# Designing a nanobody against Palpitomonas bilix profilin

Our target is profilin from Palpitomonas bilix: MNSWKKLLVERLIEEDGAKGAVIWGLDGSVCACAGMSGSEAEFMEVDRVLEDPAEAKLRGVFLNGERFTVLSAPSGQCLKAICGDVVLTAAKSRTTIIAAMHTVSSDKLITTSGKGAEELAQELRESDC

Our starting nanobody, numbered sequentially along the chain, is: QVQLVESGGGSVQAGGSLRLSCAASGYTDTILIVGWFRQAPGKEREGVAALATFGGRTYYADSVKGRFTVSLDNAKNTVYLQMNSLKPEDTALYYCAAARRFRADRIFKGDYDYWGQGTQVTVSA

In silico complex, binder last:
């Protein structure tokens, strides 16, 4: 029981439709990824935004040469940002940071994108993980 | 598909101990919670103990806290319920259940996806 890779694929890719996802430990180690590399640069930027949401709302989130505009970043636990039709969702548990990217289409709302990452992070927090 | 098979039930005198086992097979890699439930005749099924598989956090009903211990052996894909200081009111059919999602504030009230057949525990005075 408890495979990070199978959990990521099942909950974030298959059930939630992410085009890429990563689960990091708080030290930036990659627990699992698919469709995203989980590079140190990606981790550092997502961690920076979660640590200082107010600055990120002013400056944006910079990933792989693209600037995402922050849509929501409550309390340093969650982030939702957009660049074109790509939505970035990040959510933090006690021991992990989960990030996922979705492509928004005409039949899918931005607010429903990334629900899998938010729900998984909450379940992990409730598990002391 | 997940299959759960309980074992270790039996008869014991009050004050005795038993260890129940729940062997899990199938696609278990994304199970987040395993719970023990029990049902005595004429009563509703109640939660007893649960274990979160990724963090190892445990939960106990107040009636068993300090007497029962839930644990996981990942190598054997088996969850145990060690029951010590057994009382006649612990007499019940004990079920193992597993879920791919849970809420900590509803640990014993949430819907579990997979259930075992149960194993009988009888505690005589």
């Amino acid at each position: 029981m408890n495979s990070w890779k199978k959990l990521l694929v099942e909950r974030l890719i298959e059930e939630d439709g992410a085009k890429g996802a990563v689960i990091w430990g708080l030290d930036g180690s990659v627990c699992a990824c698919a469709g995203m590399s989980g590079s140190e640069a990606e981790f550092m930027e997502v961690d920076r935004v979660l640590e200082d949401p107010a600055e990120a709302k002013l400056r944006g989130v910079f990933l792989n040469g693209e600037r995402f505009t922050v849509l929501s970043a409550p309390s340093g636990q969650c982030l939702k940002a957009i660049c074109g039709d790509v939505v970035l969702t990040a959510a933090k548990s006690r021991t992990t940071i989960i990030a996922a990217m979705h492509t928004v289409s005409s039949d899918k709302l931005i607010t429903t994108s990334g629900k899998g990452a938010e729900e998984l992070a909450q379940e992990l927090r409730e598990s002391d993980c | 598909q997940v299959q759960l098979v309980e074992s270790g039930g039996g008869s014991v005198q009050a004050g005795g101990s038993l260890r129940l086992s729940c062997a899990a097979s199938g696609y278990t890699d994304t199970i987040l919670i395993v719970g023990w439930f029990r049902q005595a005749p004429g009563k509703e099924r109640e939660g007893v103990a649960a274990l979160a598989t990724f963090g190892g956090r445990t939960y106990y009903a107040d009636s068993v806290k300090g007497r029962f211990t839930v644990s996981l052996d990942n190598a054997k894909n088996t969850v145990y319920l060690q029951m010590n200081s057994l009382k006649p009111e612990d007499t019940a059919l004990y079920y193992c259940a597993a879920a791919r999602r849970f809420r900590a504030d509803r640990i014993f009230k949430g819907d579990y996806d997979y259930w075992g057949q149960g194993t009988q525990v009888t505690v005589s005075a």

Every structure and effect we discuss comes from computational prediction, and real binding may behave differently.

## The target's N-terminal region and acidic patch

We begin in the nanobody's CDR1. After D29E, the predicted affinity for the target is higher. Like Asp29, Glu29 packs against the target's Ser3 and Lys6, forms a salt bridge with Lys6, and makes a backbone hydrogen bond with Ser3. The contacts are the same, so they don't explain the gain. Glu29 joins the baseline, our best design so far.

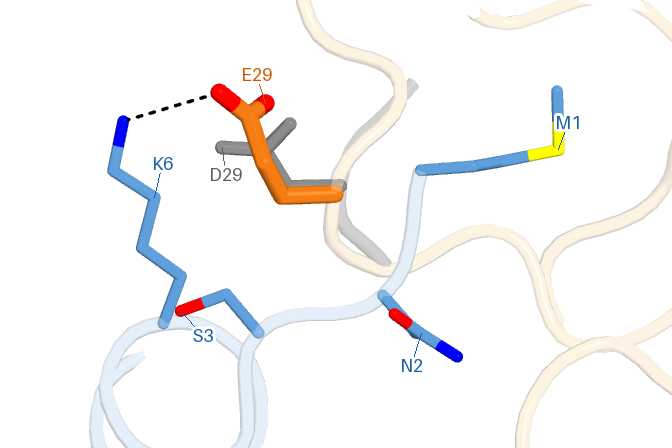
D29E beside the target's Met1, Asn2, Ser3 and Lys6, with the old side chain gray, the new one orange and target residues blue. Here and below, any dashes link polar atoms that lie close in one sampled model; the text counts only contacts that most of the models share.

Now take F54S, in CDR2, where the modelled binding is much weaker than the baseline's. Phe54 lies against the target's Asn2, Ser3, Trp4 and Leu7. With serine, no reliable binding position emerges. Presumably a small polar side chain cannot cover that partly hydrophobic surface, so we keep the ring.

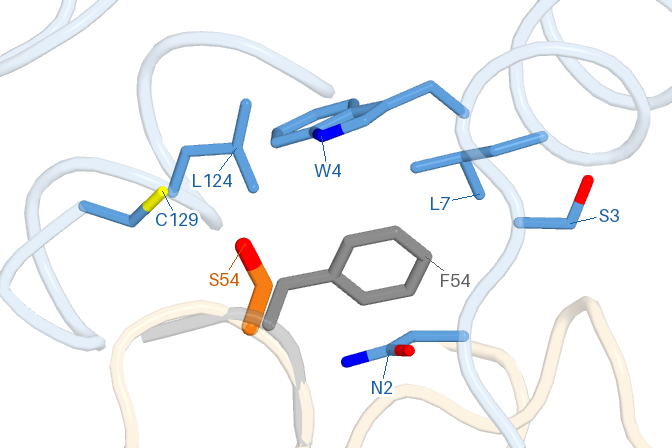
F54S laid onto the baseline's pose, near the target's Asn2, Ser3, Trp4 and Leu7.

In CDR3, the R101Q candidate is predicted to bind far less avidly than the baseline. Arg101 rests on the target's Arg11, despite their like charges, and forms salt bridges with the acidic Glu15 and Glu119. Neutral glutamine cannot make such bridges, which may be why its complex is so uncertain.

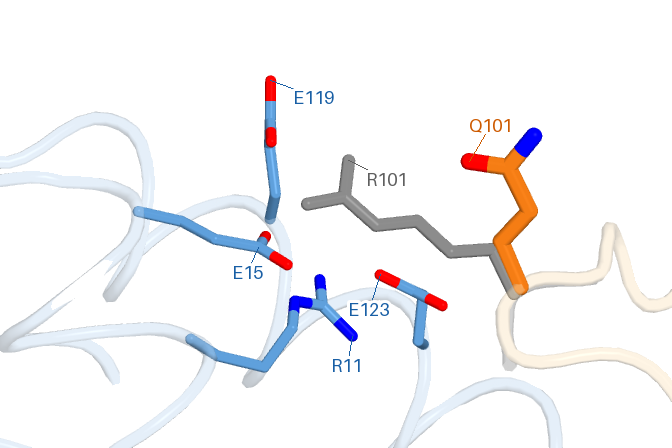
R101Q laid onto the baseline's pose, with the target's Arg11, Glu15, Glu119 and Glu123.

Back in CDR1, with E29Y, the predicted interaction gains strength over the baseline. Tyrosine gives up the salt bridge to the target's Lys6, but still packs on Ser3 and Lys6, and its backbone now bonds to Met1 as well as Ser3.

Elsewhere, the nanobody's Thr28 settles against Met1 and its Arg100 gains salt bridges with Glu10 and Glu15, while its Tyr27 loses a hydrogen bond to Glu10. So position 29 needs no negative charge, and the benefit may come from this wider rearrangement. We carry Tyr29 forward.

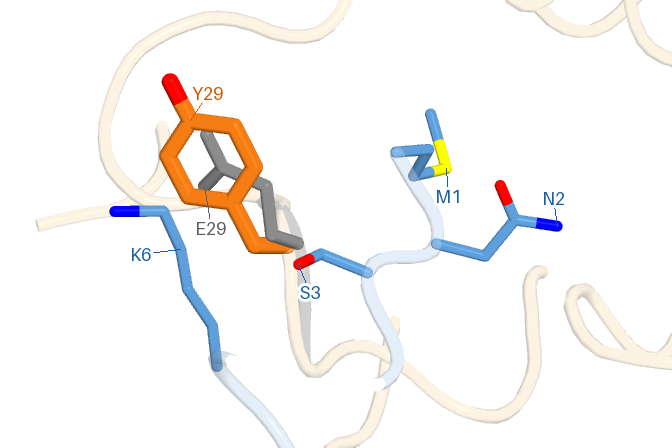
E29Y with the target's Met1, Asn2, Ser3 and Lys6.

After Y29I, the expected affinity is much lower. Tyr29's packing and backbone bonds give way to a complex that cannot be placed with confidence. Aspartate, glutamate and tyrosine all fit here, and unlike them, isoleucine branches right beside the backbone. That may disturb the loop where it pairs with the target's Ser3.

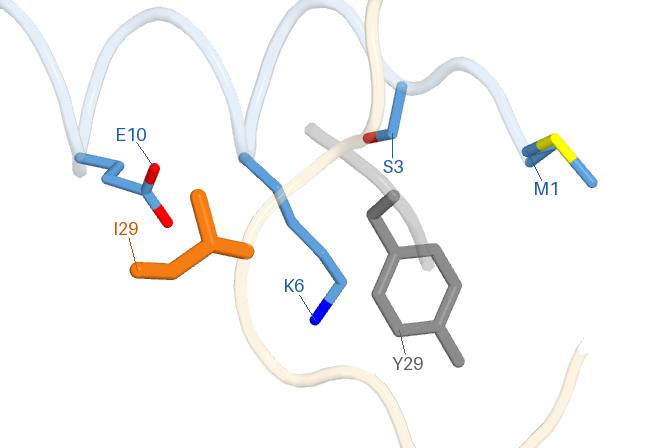
Y29I laid onto the baseline's pose, near the target's Met1, Ser3, Lys6 and Glu10.

## Along the target's C-terminal helix

For R101Y, computed binding is far weaker than the baseline's. In our current baseline, Arg101 bridges to three target glutamates: Glu15, Glu119 and Glu123. Tyrosine offers bulk and a hydroxyl but no positive charge, and it yields no dependable pose. Size alone seems insufficient.

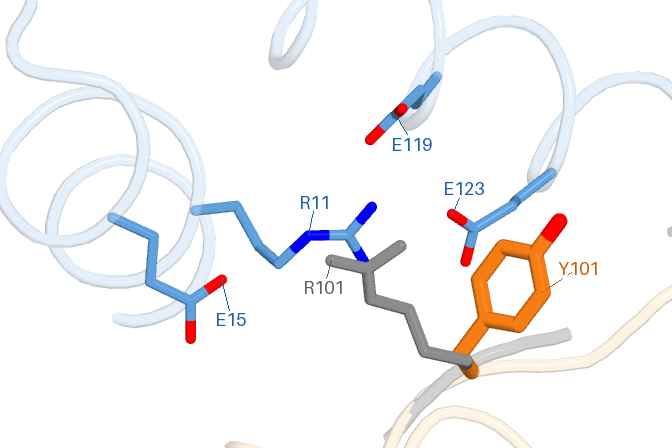
R101Y laid onto the baseline's pose, among the target's Arg11, Glu15, Glu119 and Glu123.

One residue along, the F102Y candidate is expected to bind less avidly. Phe102 packs on the target's Glu123, Glu126 and Ser127, and its backbone hydrogen-bonds to Glu123. Tyr102 gains a bond to the backbone of Ser127 and still touches that residue, but loses the other contacts. The added hydroxyl appears to shift the ring, buying one hydrogen bond at too high a price.

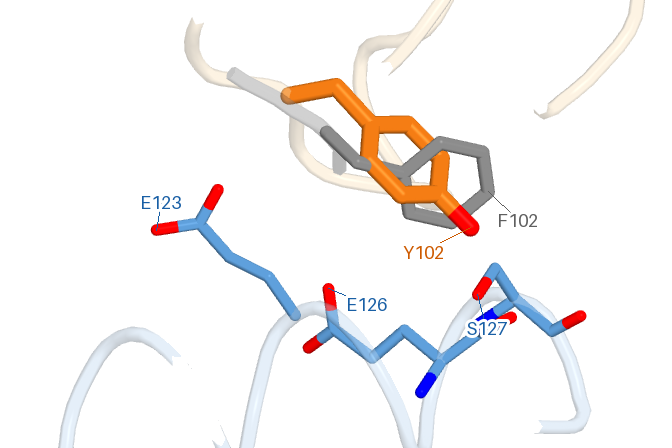
F102Y beside the target's Glu123, Glu126 and Ser127.

With L32N, in CDR1, the modelled interaction loses a great deal of strength. Leu32 touches both the target's Leu7 and its Glu123, spanning the N-terminal and C-terminal helices. Asparagine is similar in size but polar, and no convincing complex forms. This spot probably calls for a nonpolar side chain.

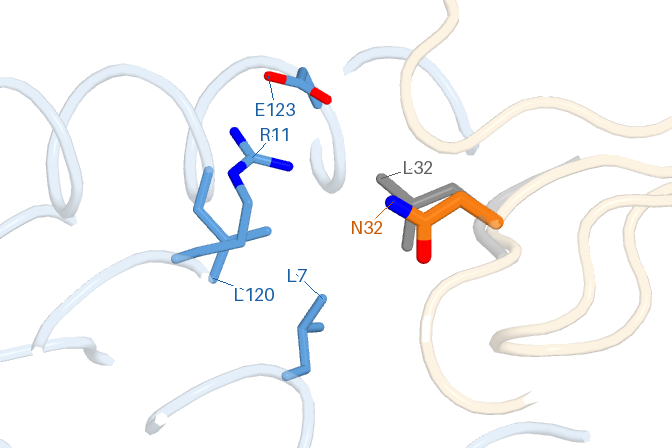
L32N laid onto the baseline's pose, near the target's Leu7, Arg11, Leu120 and Glu123.

After F102R, the predicted affinity is far lower. You might expect arginine to suit the target's nearby Glu123 and Glu126, yet the pose becomes unreliable. Phe102 lies against those residues and Ser127, and a flexible, charged chain apparently cannot replace that packing.

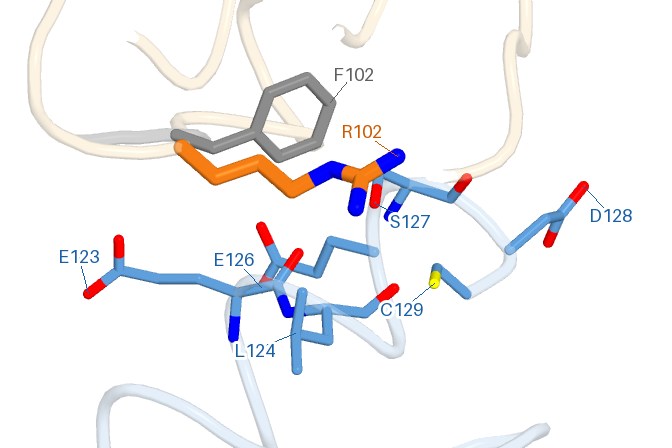
F102R laid onto the baseline's pose, with the target's Glu123, Glu126, Ser127 and Asp128.

## CDR1 on the N-terminal helix

Consider T30S, whose computed binding is much weaker than the baseline's. Thr30 packs on the target's Lys6, Leu7 and Glu10, and hydrogen-bonds to Glu10. Serine keeps the bond but trades that packing for a contact with Arg11.

The nanobody's Tyr27 and Thr28 also lose their contacts with Lys6 and Met1, and Tyr29 loses its backbone bond to Ser3. New contacts from framework Asn74 to the target's Asn2 don't compensate. One methyl group seems to help seat the whole loop.

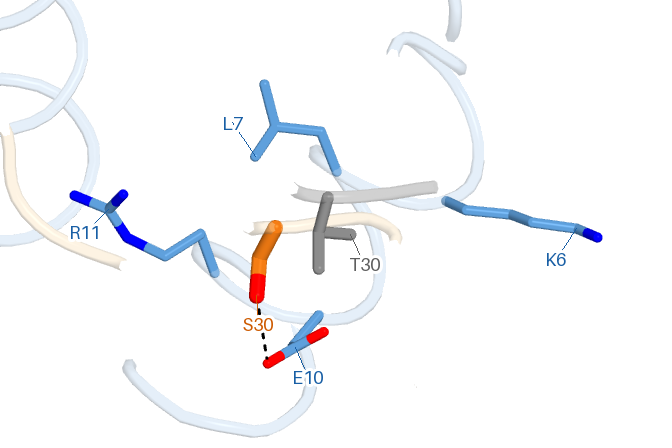
T30S with the target's Lys6, Leu7, Glu10 and Arg11.

The T30I candidate is predicted to bind less avidly than the baseline, though the drop is smaller than with serine. Isoleucine packs on the target's Asn2, Lys6 and Leu7, but bonds to Glu10 only through its backbone. The same three neighboring CDR1 contacts disappear, although Tyr29 now touches Glu10 and Asn74 bonds to Asn2. Together, these mutations suggest that threonine supplies both a hydroxyl and the right amount of packing.

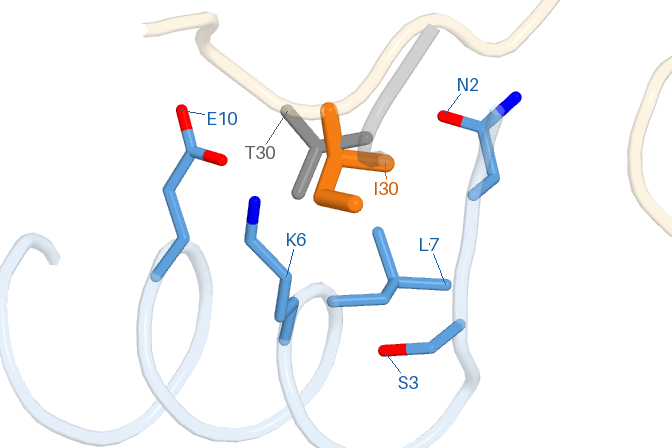
T30I with the target's Asn2, Lys6, Leu7 and Glu10.

## CDR3 and the target's glutamates

With R101D, the predicted interaction is greatly weakened. Aspartate could in principle pair with the target's Arg11, but it also puts negative charge where Arg101 bridges to Glu15, Glu119 and Glu123. Repulsion probably adds to the loss of those bridges, and no trustworthy pose is found.

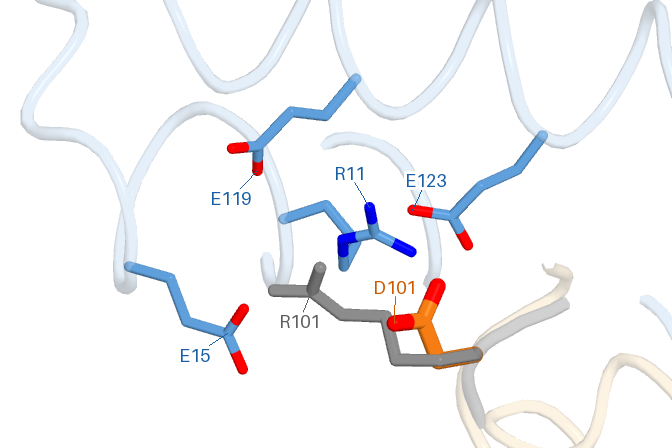
R101D laid onto the baseline's pose, among the target's Arg11, Glu15, Glu119 and Glu123.

After F102I, the expected affinity is much lower, and the binding position is unresolved. Isoleucine is hydrophobic, but it lacks the flat ring that Phe102 lays against the target's Glu123, Glu126 and Ser127. Shape seems to matter, since tyrosine, the only other aromatic tried here, costs the least.

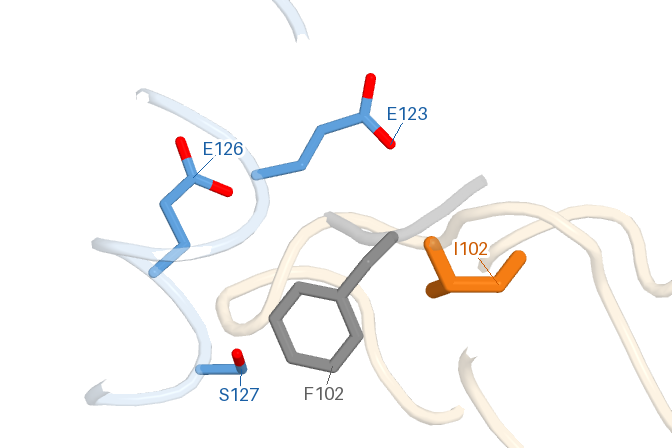
F102I laid onto the baseline's pose, beside the target's Glu123, Glu126 and Ser127.

For R101V, modelled binding is far weaker than the baseline's, with no settled pose. Valine has neither the reach nor the charge for Arg101's salt bridges. Glutamine, tyrosine, aspartate and valine differ widely, but all lack a positive charge, which is the simplest explanation for their shared result.

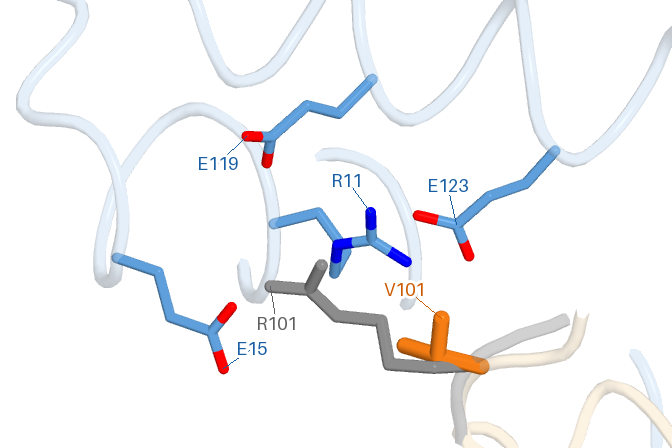
R101V laid onto the baseline's pose, with the target's Arg11, Glu15, Glu119 and Glu123.

## CDR2 and the target's tail

The G55S candidate is expected to bind more avidly than the baseline. Gly55 only grazes the target's Cys129. Serine packs against it and hydrogen-bonds to the backbone of Ser127, while the nanobody's Thr28 loses its contact with Met1. A small polar side chain appears to make use of space that glycine leaves empty, and we keep it.

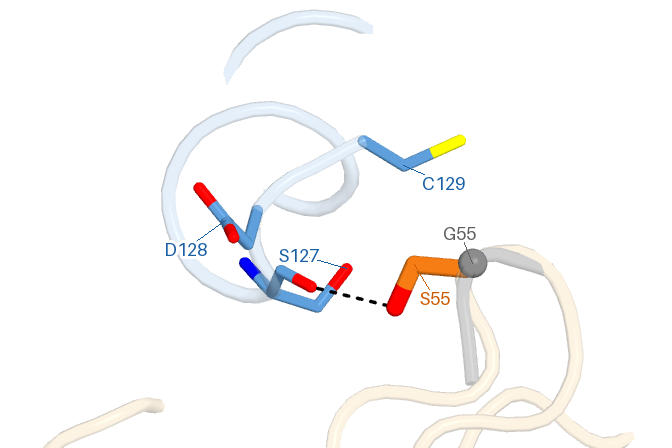
G55S beside the target's Ser127, Asp128 and Cys129.

## What this target asks of a binder

Our best design is D29Y+G55S, with tyrosine reached by way of glutamate. It has a confidently modelled interface and is predicted to bind much more strongly than the starting nanobody.

Its sequence is: QVQLVESGGGSVQAGGSLRLSCAASGYTYTILIVGWFRQAPGKEREGVAALATFSGRTYYADSVKGRFTVSLDNAKNTVYLQMNSLKPEDTALYYCAAARRFRADRIFKGDYDYWGQGTQVTVSA

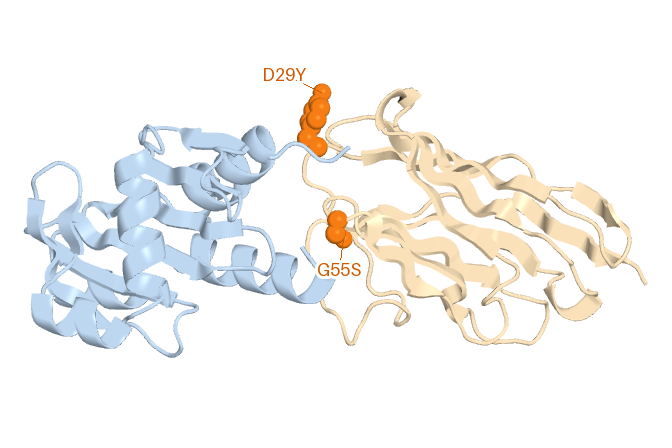
The whole final complex, with the target pale blue, the nanobody pale orange and the side chains that differ from the start as orange spheres.

The predictions favor a nanobody that holds both ends of the profilin chain together. On the N-terminal side, they favor tyrosine at binder position 29, with its backbone paired to the target's Met1 and Ser3, and threonine at 30, packing on the helix and bonding to Glu10. They also favor nonpolar Leu32 and aromatic Phe54 against the target's Leu7.

On the C-terminal side, they favor a long, positive side chain at 101 facing the target's Glu119 and Glu123, a plain phenyl ring at 102 over Glu126 and Ser127, and a small hydrogen-bonding residue at 55.

By these predictions, we should avoid removing the charge at 101, putting small polar residues at 32 or 54, or placing isoleucine at 29. We should also be wary of conservative-looking swaps at 30 and 102, where a single methyl or hydroxyl group is enough to change the modelled fit.